The binder, an antibody Fv, covered a mostly β-stranded surface of its target, a secreted glycoprotein. Along the central strand, a tyrosine, a threonine and a valine lay among charged arginines and glutamates.

Target sequence: MNRRTLLRRTAAASVALPLAGCLRSGNDEAGLTVAESTYEEGENGNAVVVATVSNPSGREASGTLYVNTEFDDESYTRVREITLGPNETTVVRVEYDVAYDDVTNASWNTDIVED

Starting Fv: VH: EVQLVESGGGLVQPGGSLRLSCAASGFTFSKFWMNWVRQAPGKGLEWVGEIANKANSYTTHYAESVKGRFTISRDDSKNSLYLQMNSLKTEDTAVYYCARERVVDVNGRKWRTGLNPWGQGTTVTVSS VL: DIVMTQTPLSLSVTPGQPASISCKSSQSLTDPKLGTYLNWVLQKPGQSPQRLIYEASERSSGVPDRFSGSGSGTDFTLKISRVEAEDVGVYYCMQTLSLITFGQGTKLEIK

This is the structural model for those sequences.
Amino acid sequence: MNRRTLLRRTAAASVALPLAGCLRSGNDEAGLTVAESTYEEGENGNAVVVATVSNPSGREASGTLYVNTEFDDESYTRVREITLGPNETTVVRVEYDVAYDDVTNASWNTDIVED
Amino acid sequence: EVQLVESGGGLVQPGGSLRLSCAASGFTFSKFWMNWVRQAPGKGLEWVGEIANKANSYTTHYAESVKGRFTISRDDSKNSLYLQMNSLKTEDTAVYYCARERVVDVNGRKWRTGLNPWGQGTTVTVSS
Amino acid sequence: DIVMTQTPLSLSVTPGQPASISCKSSQSLTDPKLGTYLNWVLQKPGQSPQRLIYEASERSSGVPDRFSGSGSGTDFTLKISRVEAEDVGVYYCMQTLSLITFGQGTKLEIK
Repeated sequence: MNRRTLLRRTAAASVALPLAGCLRSGNDEAGLTVAESTYEEGENGNAVVVATVSNPSGREASGTLYVNTEFDDESYTRVREITLGPNETTVVRVEYDVAYDDVTNASWNTDIVED
Repeated sequence: EVQLVESGGGLVQPGGSLRLSCAASGFTFSKFWMNWVRQAPGKGLEWVGEIANKANSYTTHYAESVKGRFTISRDDSKNSLYLQMNSLKTEDTAVYYCARERVVDVNGRKWRTGLNPWGQGTTVTVSS
Repeated sequence: DIVMTQTPLSLSVTPGQPASISCKSSQSLTDPKLGTYLNWVLQKPGQSPQRLIYEASERSSGVPDRFSGSGSGTDFTLKISRVEAEDVGVYYCMQTLSLITFGQGTKLEIK
């Protein structure tokens, strides 16, 4: 069996809710969003979560990105500062001191809180 | 633009007192912890102390070298940080910087991203 | 207090060449679940300090990618892949695990 058949997950931005089309609020005007997140093996063989963060607004935005992971019932939280100009996108990579090949079950989510 | 501007430095005799101010703008001051850091002439950086945000009850911590003599306070309604310095010594001669710190609670621990930004500094000279 | 020790204390580099600065802490700065409490700060001549790197390897906004940080536990390195004239100044490592302490600083000059 290929080890990849047990581990792969992809997560979307954690506070960006599935829309019943009803959620446009003042908070959405703040701008920073997690467009996608993925889980992969890094070049050194460690587990890596990659988050793509965008600012679709017309002004600079800043905030705190939270990356929460669970590898085989062990929980990890990493925090990153984000500052993006108008319409900018950045890729955030979070590497764990955990060998990718040793993980049999992985889950992750992201959350972003603007300043 | 996030900005910090210190003021209140000057010349003071040993045993004297001085109060420094730091005016903040461009961010929600009440959400951030604030720090004072100093640099003696020709020397490296030395942390002086910190004051927490409102959510953490404005708790303060000080370097041992200044504990009991210096008091950090803040006024969130004025976006201002203060350093009251009493019983000044010649070794307190330095440029004093204020600096902002992001501190968040994660699983009962404080996580910190360091000091960013820093102000331009204000000079304190303690001399006879 | 956590003691931070930098080497070298002075470094003279020909423009375009790499530079490397080491920082060692008296205690581990790494929490396996939360990350590493290590920063790099640059003070350019006549200027106030500026944060370059937090969590050992994360560049602050606006910091060029020729700056990279690495390390964990007690051993950390700041590398500049190709030194430019604007990189002149004093580099400090700094820990935020407990009450903040700084390394002694490394003065980078162009020769």

All structures and outcomes here were computed, with a model's assessment of the interface standing in for any assay. Numbering runs sequentially along each chain, and binder residues are marked heavy or light.

## Mutant 1: heavy Val106Tyr/Thr113Tyr

In CDR-H3, heavy Val106 rested against target Thr77, and heavy Thr113 hydrogen-bonded to target Glu81. Predicted binding hardly moved, and the starting design was kept. Heavy Tyr106 additionally reached target Tyr66, while heavy Tyr113 left Glu81 for target Val79. Added packing may have offset the lost hydrogen bond.

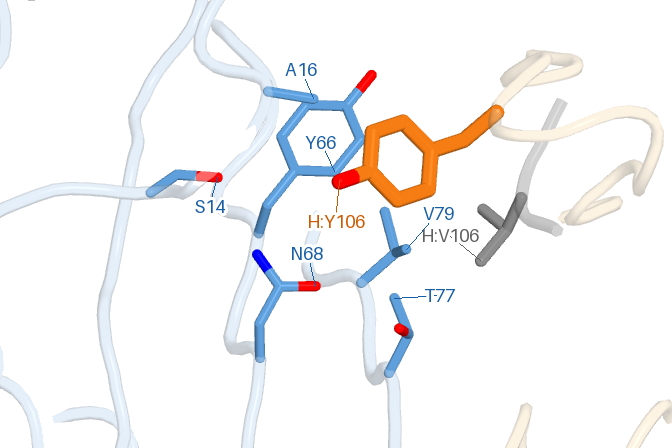
Heavy Val106Tyr near target Tyr66, Thr77 and Val79, with the old side chain gray, the new one orange and target residues blue. Only one of the repeated predictions is pictured each time, with dashes for its possible hydrogen bonds; the discussion ignores those that don't recur across predictions.

## Mutant 2: light Tyr54Asp

Light Tyr54, a framework residue, lay against target Arg80 and Glu81 and hydrogen-bonded to the latter's backbone. The mutation was a large predicted loss. The model could not place the binder reliably, but aspartate probably sacrificed the ring's packing and brought negative charge near target Glu81.

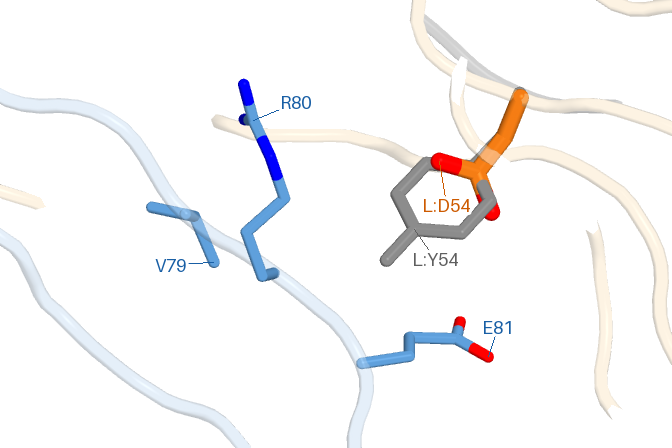
Light Tyr54Asp overlaid on the earlier pose, with target Val79, Arg80 and Glu81.

## Mutant 3: heavy Thr113Lys/light Tyr54Glu

Both original residues hydrogen-bonded to target Glu81. By the model, this mutant was far less likely to bind. No dependable pose emerged. A second acid at light 54 made that position the natural suspect, although the lysine's effect was not isolated.

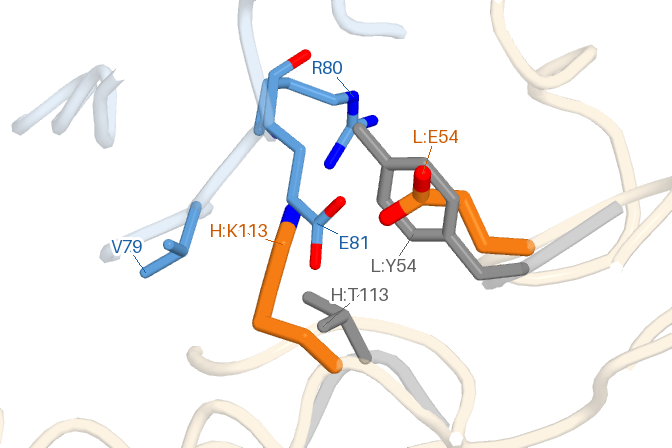
Heavy Thr113Lys/light Tyr54Glu overlaid on the earlier pose, with target Val79, Arg80 and Glu81.

## Mutant 4: light Glu55Ser

Light Glu55, in CDR-L2, formed salt bridges with target Arg78 and Arg80. Serine gave a predicted gain, making this the best design so far. It only grazed Arg80, so the contacts did not explain the improvement. Surface salt bridges sometimes repay little of the cost of stripping water from their charges.

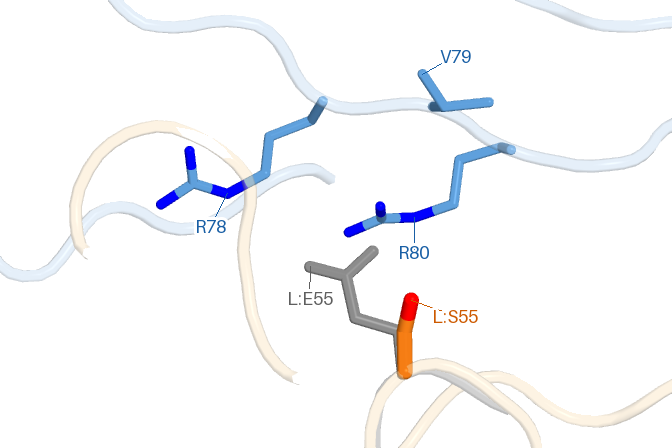
Light Glu55Ser beside target Arg78, Val79 and Arg80.

## Mutant 5: heavy Val106Leu/light Ser55Tyr

Heavy Val106 touched target Thr77, and light Ser55 only just reached target Arg80. The pair was expected to hurt and was dropped. The leucine kept the Thr77 contact, and the tyrosine settled against target Val79 and Arg80. Extra bulk may have fitted poorly at either site, though the contacts showed no clear cause.

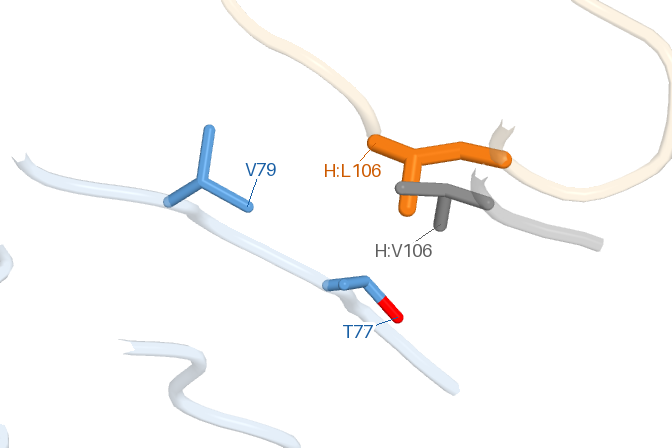
Heavy Val106Leu with target Thr77 and Val79.

## Mutant 6: light Lys33Arg/Glu58Val

Light Lys33, in CDR-L1, paired with target Glu74, leaned on Tyr76 and made backbone hydrogen bonds to Thr77 and Arg78. Light Glu58 formed a salt bridge with target Arg80. Together the mutations were predicted to be severely damaging. The binding pose became uncertain, perhaps because two charge pairs were disturbed at once.

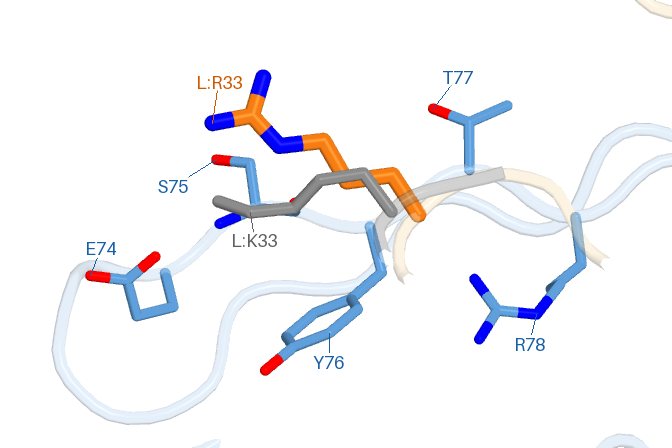
Light Lys33Arg overlaid on the earlier pose, along target Glu74 to Arg78.

## Mutant 7: heavy Phe32Gly/light Gly35Gln

Heavy Phe32 brushed target Asp115, as light Gly35 did target Arg78. The mutant was a poorer predicted binder and was set aside. Neither replacement held a steady contact. Heavy Trp111 gained a hydrogen bond to the target Val79 backbone, but heavy Val104, heavy Thr113 and light Tyr54 lost interactions along that strand. Adding one glycine and removing another may have altered the loops' shapes.

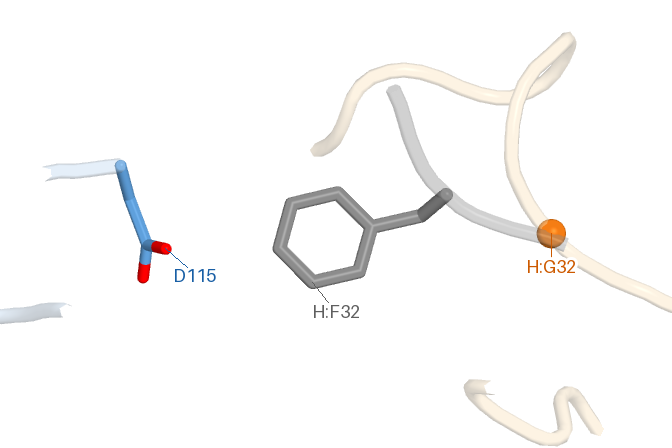
Heavy Phe32Gly near target Asp115.

## Mutant 8: heavy Trp111Ile/light Pro32Arg

Heavy Trp111 sat against target Val79, and the backbone of light Pro32 hydrogen-bonded to target Arg78. A large predicted gain made this the best design so far, with light Ser55 still in place.

Heavy Ile111 covered both target Thr77 and Val79. Light Arg32 kept the backbone bond, packed against and hydrogen-bonded to target Tyr76, and took over the target Glu74 salt bridge from light Lys33. A compact hydrophobe plausibly suited the threonine and valine, and a long cation the acidic edge, but their contributions could not be separated.

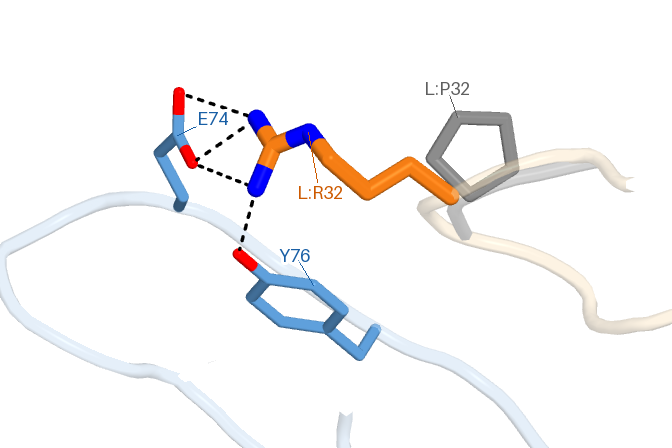
Light Pro32Arg with target Glu74 and Tyr76.

## Mutant 9: heavy Thr113Leu/light Ser55Glu

Heavy Thr113 still hydrogen-bonded to target Glu81, while light Ser55 no longer had a consistent contact. The combination was predicted to be advantageous and became the best design so far. Heavy Leu113 packed against target Val79 and Glu81, and light Glu55 recovered its salt bridges to target Arg78 and Arg80. Since serine had earlier outranked glutamate, either the leucine supplied the gain or the altered surroundings now favored the acid.

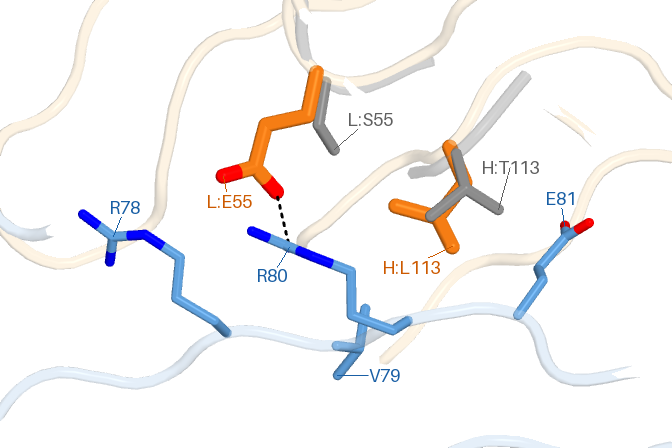
Heavy Thr113Leu/light Ser55Glu along target Arg78 to Glu81.

## Mutant 10: light Glu58Arg/Ser61Lys

Light Glu58 paired with target Arg80, and light Ser61 skimmed target Thr83. These mutations were expected to hurt badly. Light Lys61 found a salt bridge with target Glu60, but light Arg58 placed positive charge beside target Arg80. That repulsion was the likeliest cause.

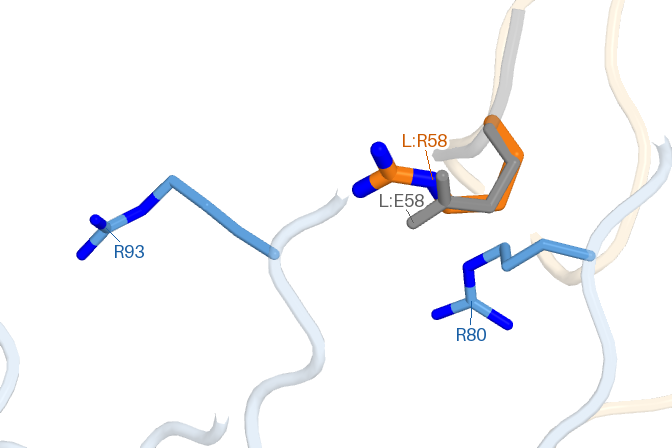
Light Glu58Arg with target Arg80 and Arg93.

## Mutant 11: light Glu58Val

The light-chain glutamate paired with target Arg80 was next changed alone. Valine was predicted to be tolerated, without benefit, and was not carried forward. It still lay against Arg80, suggesting that the salt bridge was dispensable in this background.

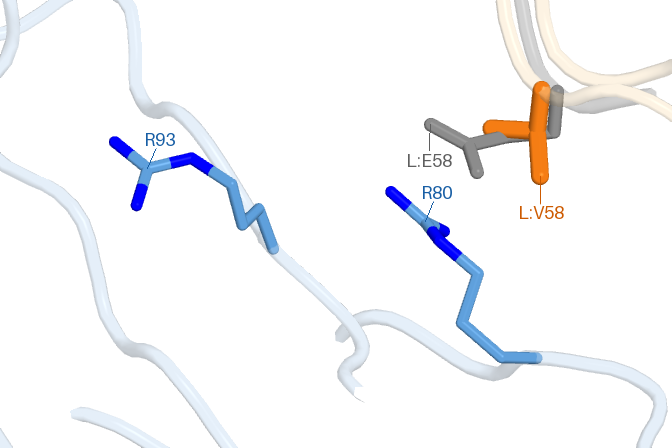
Light Glu58Val with target Arg80 and Arg93.

## Mutant 12: heavy Asn116His/light Glu58Val

Heavy Asn116 made marginal contact with target Glu81, and light Glu58 was bridged to target Arg80. The model registered neither gain nor loss. The histidine remained peripheral and the valine behaved as before, so heavy 116 seemed to contribute little.

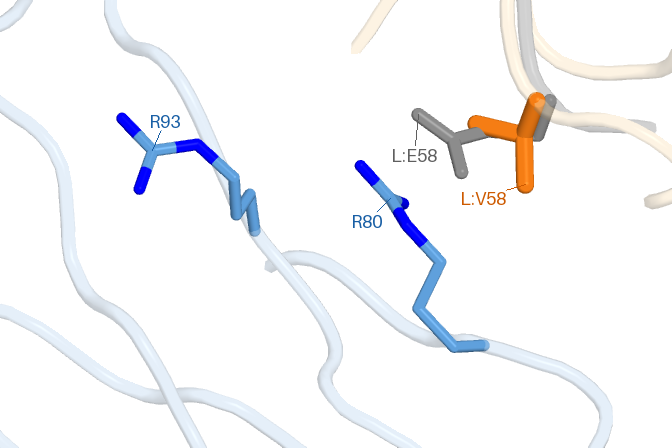
Light Glu58Val beside target Arg80 and Arg93.

## Mutant 13: light Lys33Arg

Light Lys33 now rested on target Glu74 and Tyr76, with its backbone hydrogen bonds intact. Arginine made an equivalent predicted binder, and lysine stayed. The mutant kept those contacts and added a salt bridge to Glu74, perhaps redundant beside light Arg32. Both mutations of mutant 6 were thus tolerated singly here, so their earlier cost may have depended on the pairing or the older background.

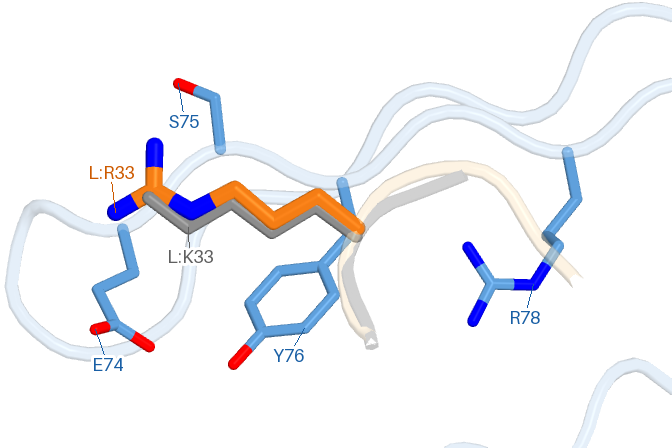
Light Lys33Arg near target Glu74, Tyr76 and Arg78.

## Mutant 14: heavy Val104Ser/light Leu34Ser

Heavy Val104 contacted target Tyr66 and Val79, while light Leu34 scarcely reached target Thr77 and Arg78. The serines were predicted to be neutral and were not retained. Heavy Ser104 preserved the packing and hydrogen-bonded to Tyr66, possibly compensating for its smaller nonpolar surface. Light Ser34 stayed on the fringe.

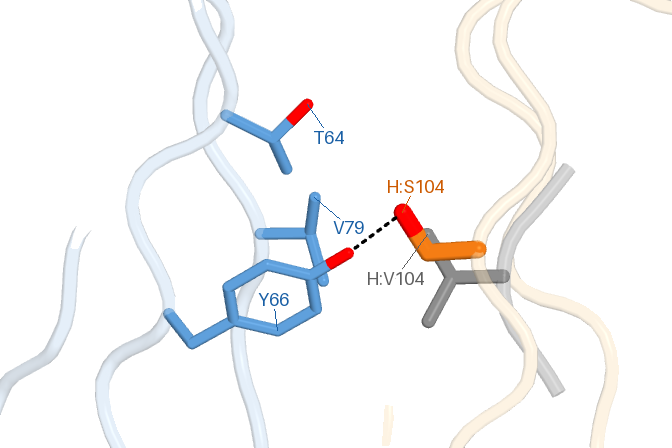
Heavy Val104Ser with target Thr64, Tyr66 and Val79.

## Mutant 15: light Gly35Ala/Ser61Ile

Light Gly35 and Ser61 made glancing contact with target Arg78 and Thr83, respectively. The pair was expected neither to help nor to hurt. Light Ile61 packed against Thr83, but light Ala35 found no lasting partner and heavy Ile111 slipped off target Thr77. These changes may have cancelled.

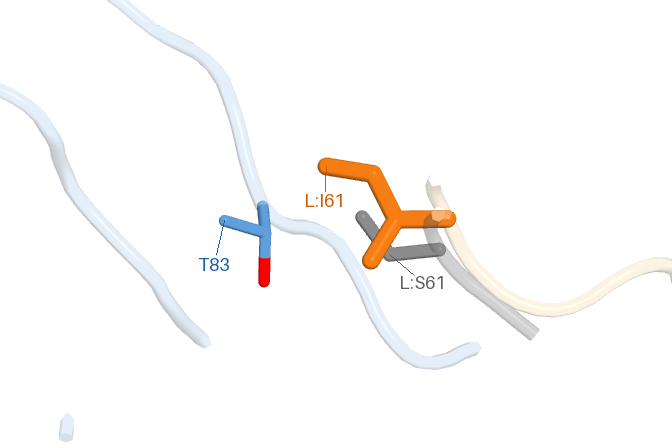
Light Ser61Ile beside target Thr83.

## The resulting design

Mutant 9 was the overall best, a far better predicted binder than the start, with a confidently modelled interface. It carried heavy Trp111Ile/Thr113Leu and light Pro32Arg, light 55 having returned to glutamate.

Final Fv: VH: EVQLVESGGGLVQPGGSLRLSCAASGFTFSKFWMNWVRQAPGKGLEWVGEIANKANSYTTHYAESVKGRFTISRDDSKNSLYLQMNSLKTEDTAVYYCARERVVDVNGRKIRLGLNPWGQGTTVTVSS VL: DIVMTQTPLSLSVTPGQPASISCKSSQSLTDRKLGTYLNWVLQKPGQSPQRLIYEASERSSGVPDRFSGSGSGTDFTLKISRVEAEDVGVYYCMQTLSLITFGQGTKLEIK

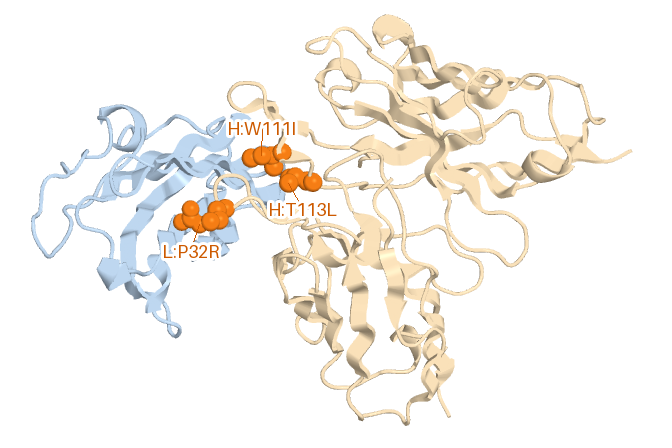
The whole final complex, target pale blue and binder pale orange, with side chains that differ from the start as orange spheres.

## What the predictions favored

The predictions favored aliphatic side chains over target Thr77 and Val79, with complementary charges around them. Isoleucine at heavy 111 and leucine at heavy 113 supplied that packing alongside heavy Val104 and Val106. Arginine at light 32 reached target Glu74, Tyr76 and, in the final model, Asp97. Each of these three mutations arrived with a partner, so none earned sole credit.

Light Lys33 held the target strand through its backbone, and light Tyr54 provided an aromatic ring against target Arg80. Heavy Arg102 and light Arg51, never varied, paired with target Glu81. Light Glu55 and Glu58 matched the target's arginines, though neither appeared essential.

The predictions argued against an acid at light 54 and, from a paired mutation, positive charge at light 58. Enlarging heavy 106 together with light 55 was also disfavored, as was combining glycine at heavy 32 with glutamine at light 35. Additional contacts alone did not reliably improve predicted binding.